# Redesigning a nanobody against the Avd protein

The target is the diversity-generating retroelement protein Avd from Synechococcales.

Target sequence: MPILEATLELIRWFIPILHRLPRQHRFGLGDRLITNLYELMEQLALARFQREKLPILEPLAGRLHLIQLQTRLLHEFSLIDLRRYEHASRLIATIGRQHSGWLAQQRRPAAVPCPQP

Starting nanobody, numbered sequentially along the chain: QVQLQESGGGLVQAGGSLRLSCAASGTIGRFSQMGWYRQAPGKEREFVATILLEIVTIYADSVKGRFTISRDNAKNTVYLQMNSLKPEDTAVYYCAVVQPLGDFDFDDAQYWGQGTQVTVSS

Predicted structure:
């Protein structure tokens, strides 16, 4: 699954869940998680349009880690059940594998750069 | 193949507005991204704005709050509304499309227009 498709799927899936959180979690954990997901999506879209992609892609590892931690907290606070937690974790793992593959592709010293405008 | 045609450039006084359009011919995929770059004389081409799926918009810091990107998927057309123009916005503006070639987003094809001149006089 392409990284943008997986990211959009995760966002679409999370929105109704985060919208229904109890108020005390909606403005804290919920708001922080959806902000991180939107920032991830925006930075991935930016990386597609930039010549120098590594400065954009490298910090995203930390953002993905934070998204996973915030997702785990939703489960630990009993705000999502195990089935929802496992589903989110699979999508985050898919995004993580695609991100690692993109980093590896960008770090190849012998690769001929793709044509840029 | 995708061919791009920009329009809407011109000469405008500082503080004025222009609206650029870019029509794409050919097949554009579901996860294609459209956007704008610009190149001022003696400078490298720089990113201006991009849009994905009509709703995910990203802007260069230098244009945030002044420029708005939008897209009409029925017409395969991207727009750049440029308000509060400054002399430093003077450049050739290029339309670009990036779309997937395969199973990974990093296997992208990029297409460029010929550019349209925007000149902002003080």
């Amino acid at each position: 699954m392409p990284i943008l498709e997986a990211t959009l799927e995760l966002i679409r899936w999370f929105i109704p869940i985060l919208h229904r959180l109890p108020r005390q979690h909606r403005f804290g954990l919920g708001d922080r998680l959806i902000t991180n997901l939107y920032e991830l999506m925006e930075q991935l879209a930016l990386a597609r349009f930039q010549r120098e992609k590594l400065p954009i892609l490298e910090p995203l590892a930390g953002r993905l880690h934070l998204i996973q931690l915030q997702t785990r907290l939703l489960h630990e606070f009993s705000l999502i059940d195990l089935r929802r937690y496992e589903h989110a974790s699979r999508l985050i793992a898919t995004i993580g594998r695609q991100h690692s593959g993109w980093l590896a592709q960008q770090r190849r010293p012998a690769a001929v750069p793709c044509p840029q405008p | 193949q995708v061919q791009l045609q920009e329009s809407g450039g011109g000469l405008v006084q500082a503080g004025g507005s222009l609206r650029l359009s870019c029509a794409a011919s050919g097949t554009i995929g579901r996860f294609s991204q459209m956007g704008w770059y610009r190149q001022a004389p003696g400078k490298e081409r720089e990113f201006v704005a991009t849009i994905l799926l009509e709703i995910v918009t990203i802007y260069a810091d230098s244009v945030k709050g002044r420029f708005t990107i939008s897209r009409d998927n029925a017409k395969n057309t991207v727009y750049l509304q440029m308000n509060s123009l400054k002399p430093e916005d003077t450049a050739v503006y290029y339309c670009a499309v990036v779309q997937p070639l395969g199973d990974f987003d990093f296997d992208d094809a990029q297409y460029w227009g010929q550019g349209t001149q925007v000149t902002v006089s003080s």

All structures and outcomes here are model predictions rather than experimental results.

## Design 1

Is the binder with Asp103→Tyr/Asp105→Ser predicted to be weaker or stronger than the starting design?

Result: Much weaker. Both mutations lie in CDR3. Asp103 only grazes target Met1 and Pro2, while Asp105 rests against target Pro2 and Ile3 and hydrogen-bonds to the Ile3 backbone. The variant cannot be placed reliably on the target. Losing this hold on the N-terminus may matter, but so may the bulky tyrosine. The starting sequence remains the working design.

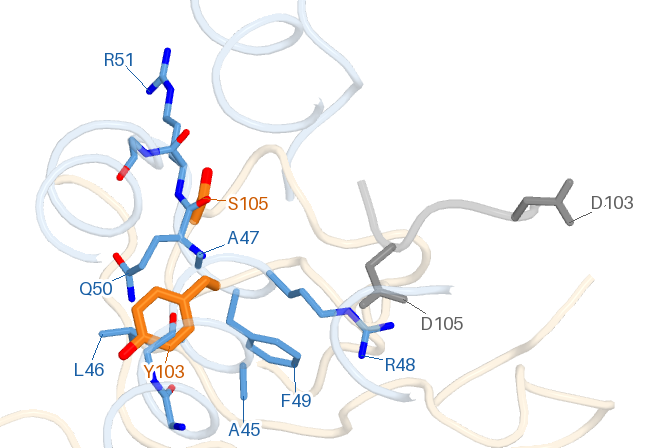
Asp103→Tyr/Asp105→Ser laid onto the earlier pose, with old side chains gray, new ones orange and target residues, including Arg48, Phe49 and Gln50, blue. In every panel, a dashed line is a polar contact in that particular model; the text goes by what most predictions agree on, which may be fewer bonds.

## Design 2

Is the Ile58→Val/Asp108→Glu variant worth pursuing for binding?

Result: Yes, it is predicted to bind better, and it becomes the working design. In CDR2, Val58 keeps isoleucine's contacts with target Glu42 and Leu46 but gives up Ala45. In CDR3, Glu108 preserves the salt bridge to target Arg48 and adds one to Lys53. The longer acid may reach these basic residues more easily, although either mutation could account for the gain.

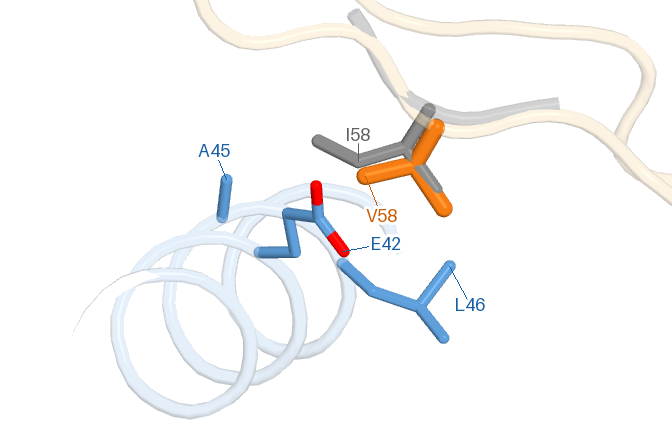
Ile58→Val beside target Glu42, Ala45 and Leu46.

## Design 3

What is Gln33→Asp expected to do to binding?

Result: It weakens binding greatly and is discarded. Gln33, in CDR1, lies against target Ala45, Arg48 and Phe49, hydrogen-bonding to Arg48 and the Ala45 backbone. With aspartate, no dependable pose emerges. An acid near arginine might look attractive, but aspartate is shorter and lacks the amide hydrogen-bond donor, so it probably cannot engage the backbone carbonyl.

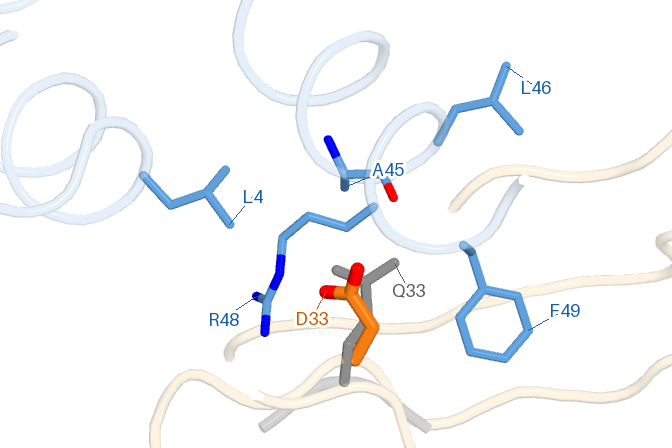
Gln33→Asp laid onto the earlier pose, near target Ala45, Arg48 and Phe49.

## Design 4

True or false: Gly29→Ser/Glu54→Pro is predicted to cost the binder some of its binding.

Result: False; it gains predicted binding and becomes the working design. Neither position 29 in CDR1 nor position 54 in CDR2 holds a lasting contact, before or after. Elsewhere, binder Leu53 gains contact with target Leu8, while Leu52 loosens from target Leu4, Val56 leaves target Glu42, and the Val98 backbone loses its hydrogen bond to target Arg48. These shifts do not explain the gain. Both mutations restrict backbone freedom, which might steady the loops.

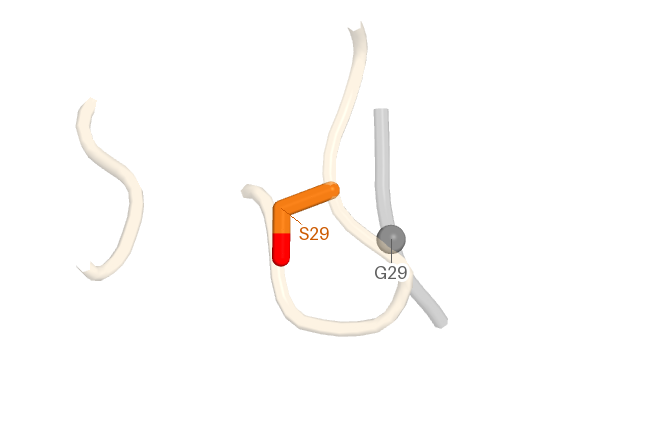
Gly29→Ser, with no target residue close enough to be drawn.

## Design 5

Is the binder with Ala96→Val/Val98→Phe predicted to be weaker or stronger?

Result: Much weaker, so the working design stands. Both enlarged CDR3 residues keep their partners: target Phe49 for position 96, and Arg48 and Phe49 for position 98. Binder Leu52 regains target Leu4 and Asp105 forms a salt bridge with target Arg48, but the Phe31 backbone loses its hydrogen bond to that arginine. The added bulk may crowd an already snug site.

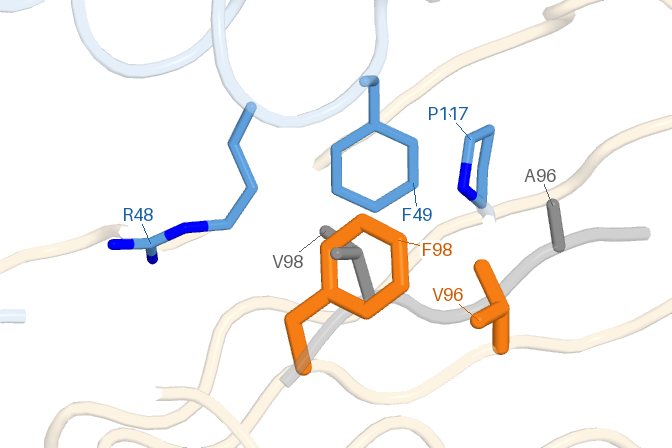
Ala96→Val/Val98→Phe near target Arg48, Phe49 and Pro117.

## Design 6

Does the Thr50→Val variant merit pursuing for binding?

Result: No, its predicted binding is far worse, and it is dropped. Thr50, in CDR2, sits against target Phe49. Valine is nearly the same shape and should suit an aromatic neighbor, yet the model finds no convincing complex. The contacts do not explain this; the threonine hydroxyl may help organize the binder's own surface.

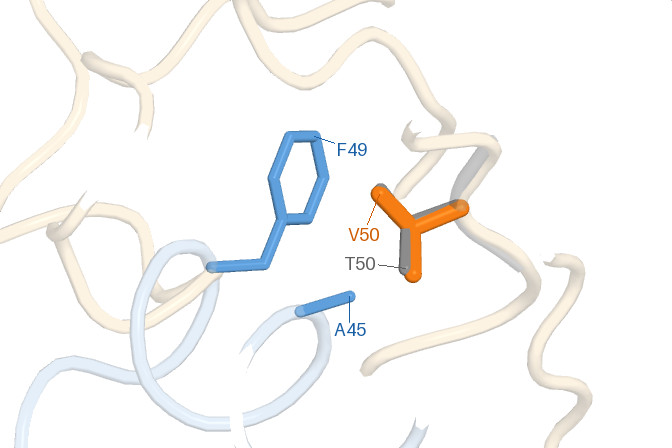
Thr50→Val laid onto the earlier pose, beside target Ala45 and Phe49.

## Design 7

What does Gly35→Val/Val58→Ala do to predicted binding?

Result: It weakens it sharply, and neither mutation is kept. Gly35, in CDR1, just brushes target Phe49, and Val58 meets target Glu42 and Leu46. The variant's placement is uncertain. Valine at 35 could take space that Phe49 needs, while alanine at 58 could be too short to reach its partners.

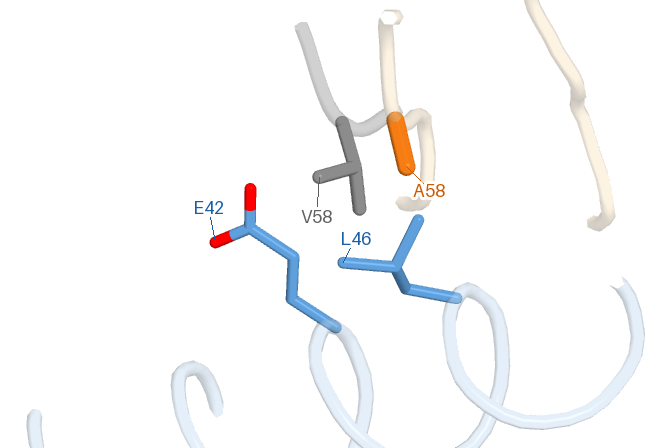
Val58→Ala beside target Glu42 and Leu46.

## Design 8

True or false: the model expects Phe106→Ile to cost the binder some binding.

Result: True, much of the predicted binding is lost, so Phe106 stays. This CDR3 ring spans target Met1 and Ile3 at the N-terminus and Gln98, Gly101, Trp102 and Gln105 on a helix. With isoleucine, no reliable pose is found. Hydrophobicity alone seems insufficient: a broad, flat ring probably covers this patch as a branched side chain cannot.

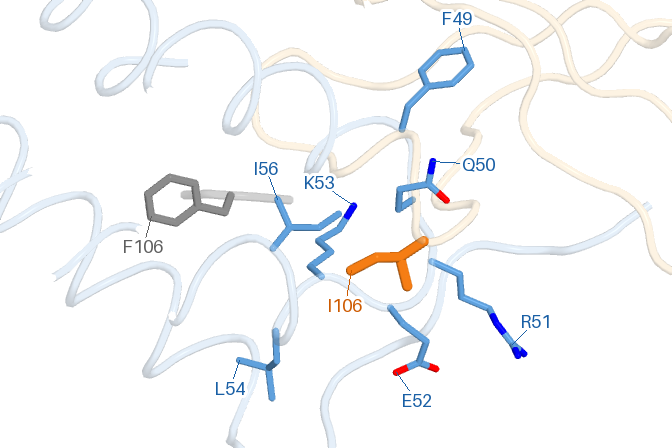
Phe106→Ile laid onto the earlier pose, with target residues including Phe49, Gln50 and Lys53.

## Design 9

Is Val58→Ala/Phe106→Leu predicted to make the binder weaker or stronger?

Result: Much weaker, and the variant is set aside. Ala58 no longer holds target Glu42 and Leu46, and Leu106 keeps none of the ring's contacts around target Trp102. This fits a need for sufficient bulk at both positions, though alanine at 58 is never tested alone.

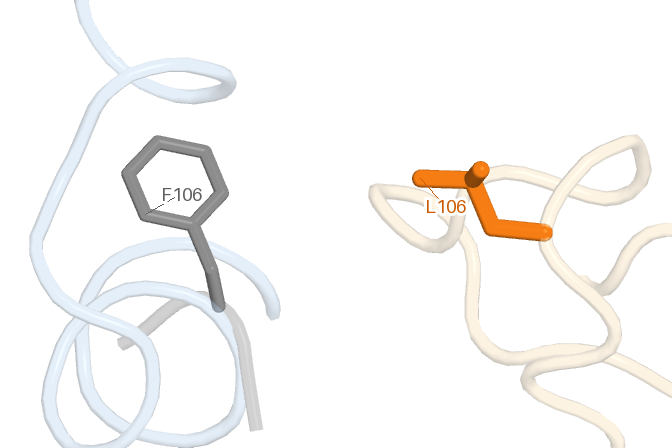
Phe106→Leu with the old binder laid onto the new pose and no target residue close enough to be drawn.

## Design 10

Is Pro100→Phe worth pursuing for binding?

Result: No, it is predicted to bind far worse, so proline stays. Either residue at this CDR3 position touches target Met1. Elsewhere, target Arg48 loses its hydrogen bond to the Phe31 backbone and its packing with Gln33, and binder Phe106 slips off target Gly101. Proline may hold the loop in a shape that supports these contacts.

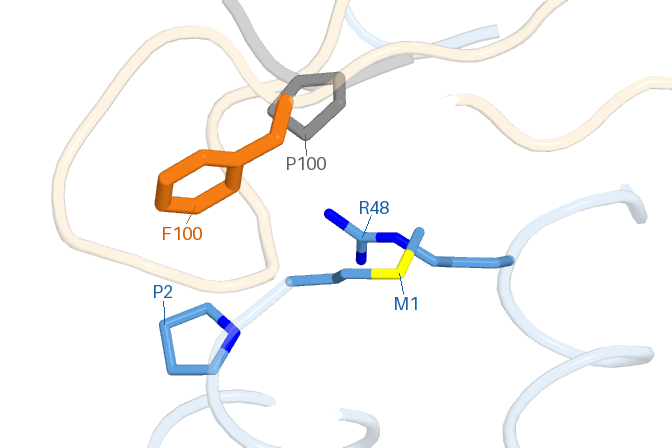
Pro100→Phe near target Met1, Pro2 and Arg48.

## Design 11

What is the predicted effect of Arg30→Ser/Asp107→Ser on binding?

Result: Nothing notable; binding holds about steady, and the working design is unchanged. CDR1 loses the salt bridge from Arg30 to target Glu5, and CDR3 loses the faint touch of Asp107 on target Gln105. Binder Tyr37 gains a hydrogen bond to target Gln50, while Gln33 leaves target Phe49. Neither charge appears essential.

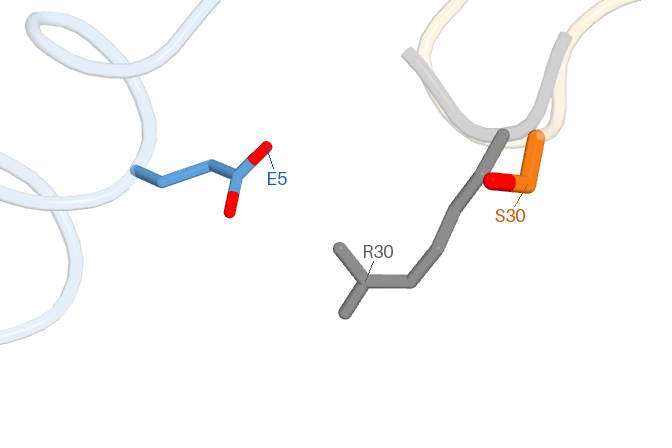
Arg30→Ser beside target Glu5.

## Design 12

True or false: Phe31→Ile/Leu52→Gly would lower the binder's predicted affinity.

Result: True, and by a large margin, so both are rejected. Phe31, in CDR1, lies against target Glu5 and Leu8, and its backbone hydrogen-bonds to target Arg48. Leu52, in CDR2, lightly touches target Leu4, Met41 and Arg48. The variant has no trustworthy pose. Both mutations remove nonpolar surface, and glycine may also loosen CDR2, but their effects cannot be separated.

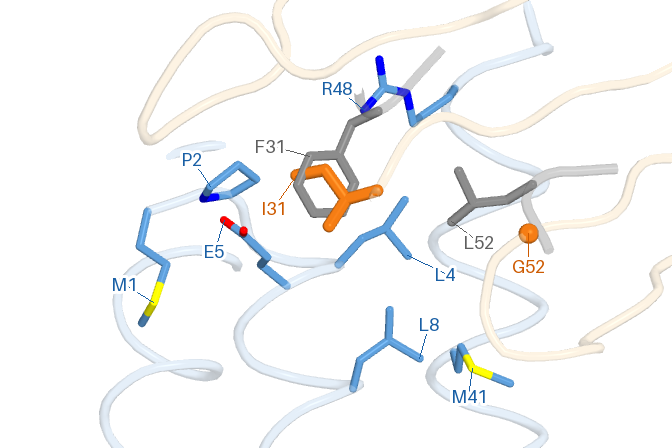
Phe31→Ile/Leu52→Gly near target Leu4, Glu5, Leu8, Met41 and Arg48.

## Design 13

Is the binder with Arg30→Glu expected to be weaker or stronger?

Result: Weaker, so Arg30 stays. The salt bridge to target Glu5 disappears, although the binder's Val98 backbone regains a hydrogen bond to target Arg48. Serine also removes that bridge in Design 11 without evident cost, so the likelier problem is repulsion between the new glutamate and Glu5.

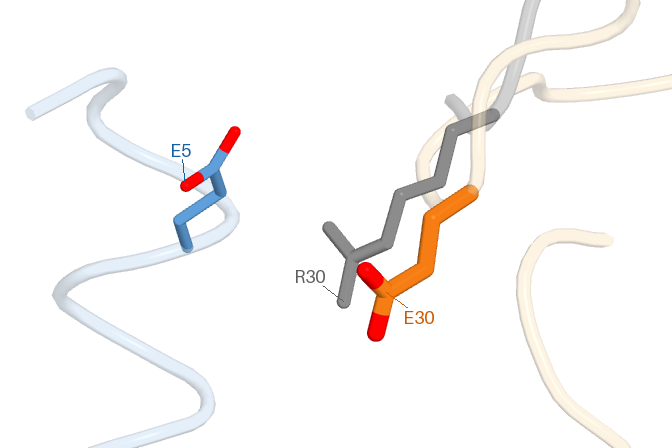
Arg30→Glu beside target Glu5.

## Design 14

Is the Glu108→Val variant worth pursuing?

Result: Not for binding, which is predicted to be about the same; Glu108 is retained. Valine still touches target Arg48 but loses the salt bridge and the contact with target Met1. Binder Phe106 leaves target Gly101, while Tyr37 gains a hydrogen bond to target Gln50 and Gln110 gains one to the target's Phe49 backbone. These may compensate, and the charge at 108 appears dispensable.

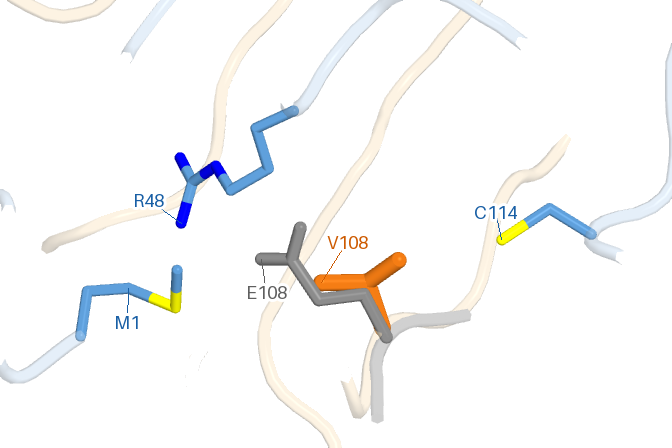
Glu108→Val near target Met1, Arg48 and Cys114.

## Design 15

What does Leu52→Ile/Glu108→Asp do to modelled binding?

Result: It weakens it greatly, and the pair is discarded. Position 52 stays in light contact with target Leu4 and Arg48, trading Met41 for Ala45. Asp108 only skims target Arg48, without the salt bridge or the Met1 contact. Since valine at 108 is tolerated, the lost bridge alone is an unlikely cause. Isoleucine's branching near the backbone or a poorly paired aspartate could be responsible.

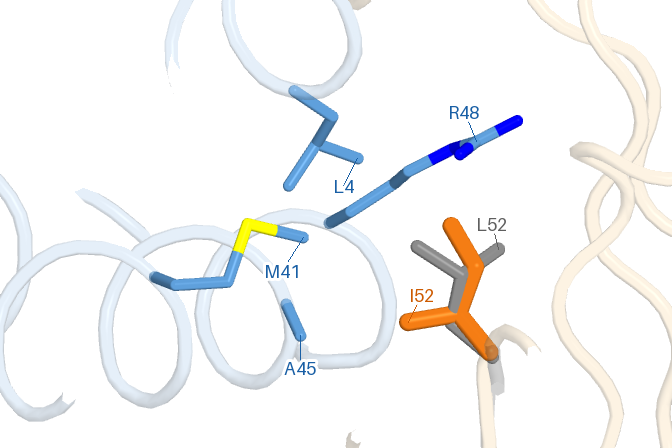
Leu52→Ile near target Leu4, Met41, Ala45 and Arg48.

## Design 16

True or false: Arg30→Glu/Leu52→Arg is predicted to cost the binder some binding.

Result: True, the predicted loss is large, and neither mutation is kept. No credible pose remains. Glu30 alone does less harm in Design 13, which suggests that Arg52 adds to the damage. It would put a long, positive side chain beside the target's nonpolar Leu4 and Met41 and its like-charged Arg48.

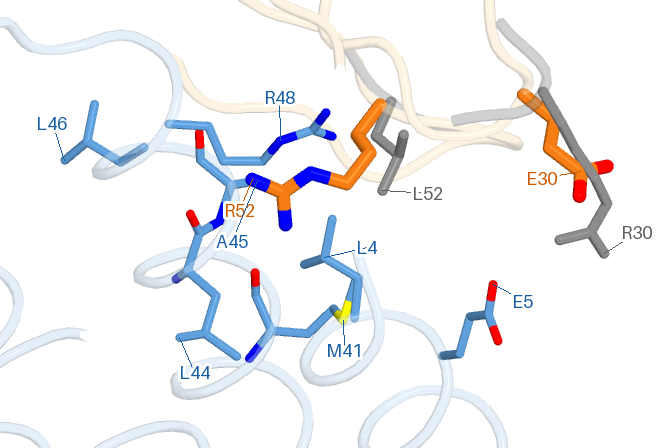
Arg30→Glu/Leu52→Arg laid onto the earlier pose, near target Leu4, Glu5, Met41 and Arg48.

## Design 17

Is the binder with Thr50→Asp predicted to be weaker or stronger?

Result: Much weaker, so Thr50 stays. The contact with target Phe49 gives way to a complex the model cannot settle. Burying a charge beside that ring is probably costly. Because valine also fares badly, this position seems to need threonine's combination of compact shape and neutral polarity.

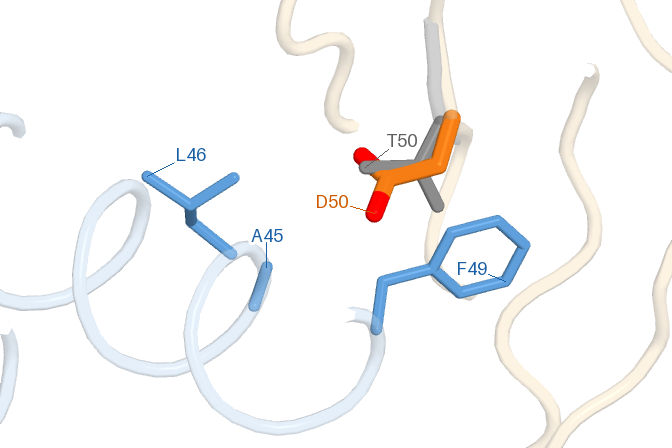
Thr50→Asp laid onto the earlier pose, near target Ala45, Leu46 and Phe49.

## Design 18

Is the Leu101→Ser variant worth pursuing for binding?

Result: Yes, it is predicted to bind better and becomes the working design. Neither side chain at this CDR3 position makes lasting contact with the target. Binder Tyr37 gains a hydrogen bond to target Gln50 and Gln110 to the target's Phe49 backbone, while Gln33 loses its hydrogen bond to target Arg48 and its contact with Phe49. The same new bonds appear in Design 14 without benefit, so they do not explain the gain. Serine may simply suit an exposed loop better.

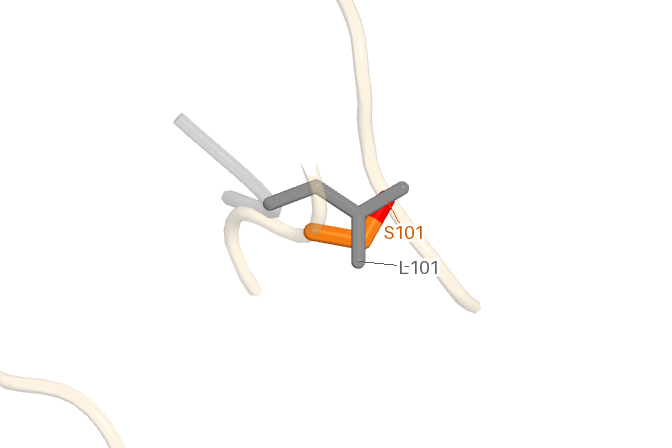
Leu101→Ser, with no target residue close enough to be drawn.

## The best design

Design 18 is the best overall, carrying Gly29→Ser/Glu54→Pro/Ile58→Val/Leu101→Ser/Asp108→Glu. It is predicted to bind far better than the starting nanobody, and its interface is modelled with confidence.

Final sequence: QVQLQESGGGLVQAGGSLRLSCAASGTISRFSQMGWYRQAPGKEREFVATILLPIVTVYADSVKGRFTISRDNAKNTVYLQMNSLKPEDTAVYYCAVVQPSGDFDFDEAQYWGQGTQVTVSS

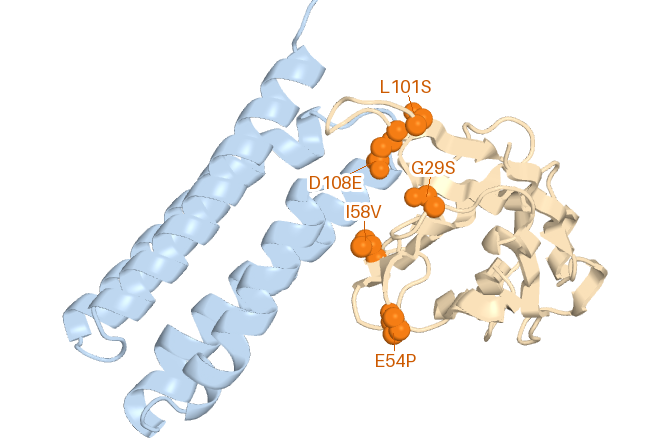
The whole final complex, with the target pale blue, the binder pale orange and side chains that differ from the start as orange spheres.

## What this target wants from a binder

The predictions favor a close fit around target Phe49, supplied by the binder's framework aromatics Tyr37 and Phe47 together with Thr50, Ala96 and Val98. They favor keeping threonine at 50 and small residues at 35, 96 and 98, although those last positions are only enlarged in paired mutations. Binder Gln33 offers a neutral amide to the target's Ala45 backbone, and the Phe31 backbone holds target Arg48.

Around this center, the predictions favor the Phe106 ring against target Met1 and the Trp102 helix, and the Phe31 ring against target Leu4, Glu5 and Leu8. Medium-sized nonpolar residues suit CDR2, with leucine at 52 and valine at 58. Proline is preferred at 100, while 108 accepts glutamate or valine.

The changes to avoid are acids at binder positions 30, 33 and 50, loss of the ring at 106, and probably crowding around target Phe49 or a positive charge at 52. Salt bridges at 30 and 108 appear optional. Predicted gains also come from loop positions with no lasting target contact, as with Ser29 and Pro54 together and Ser101 alone.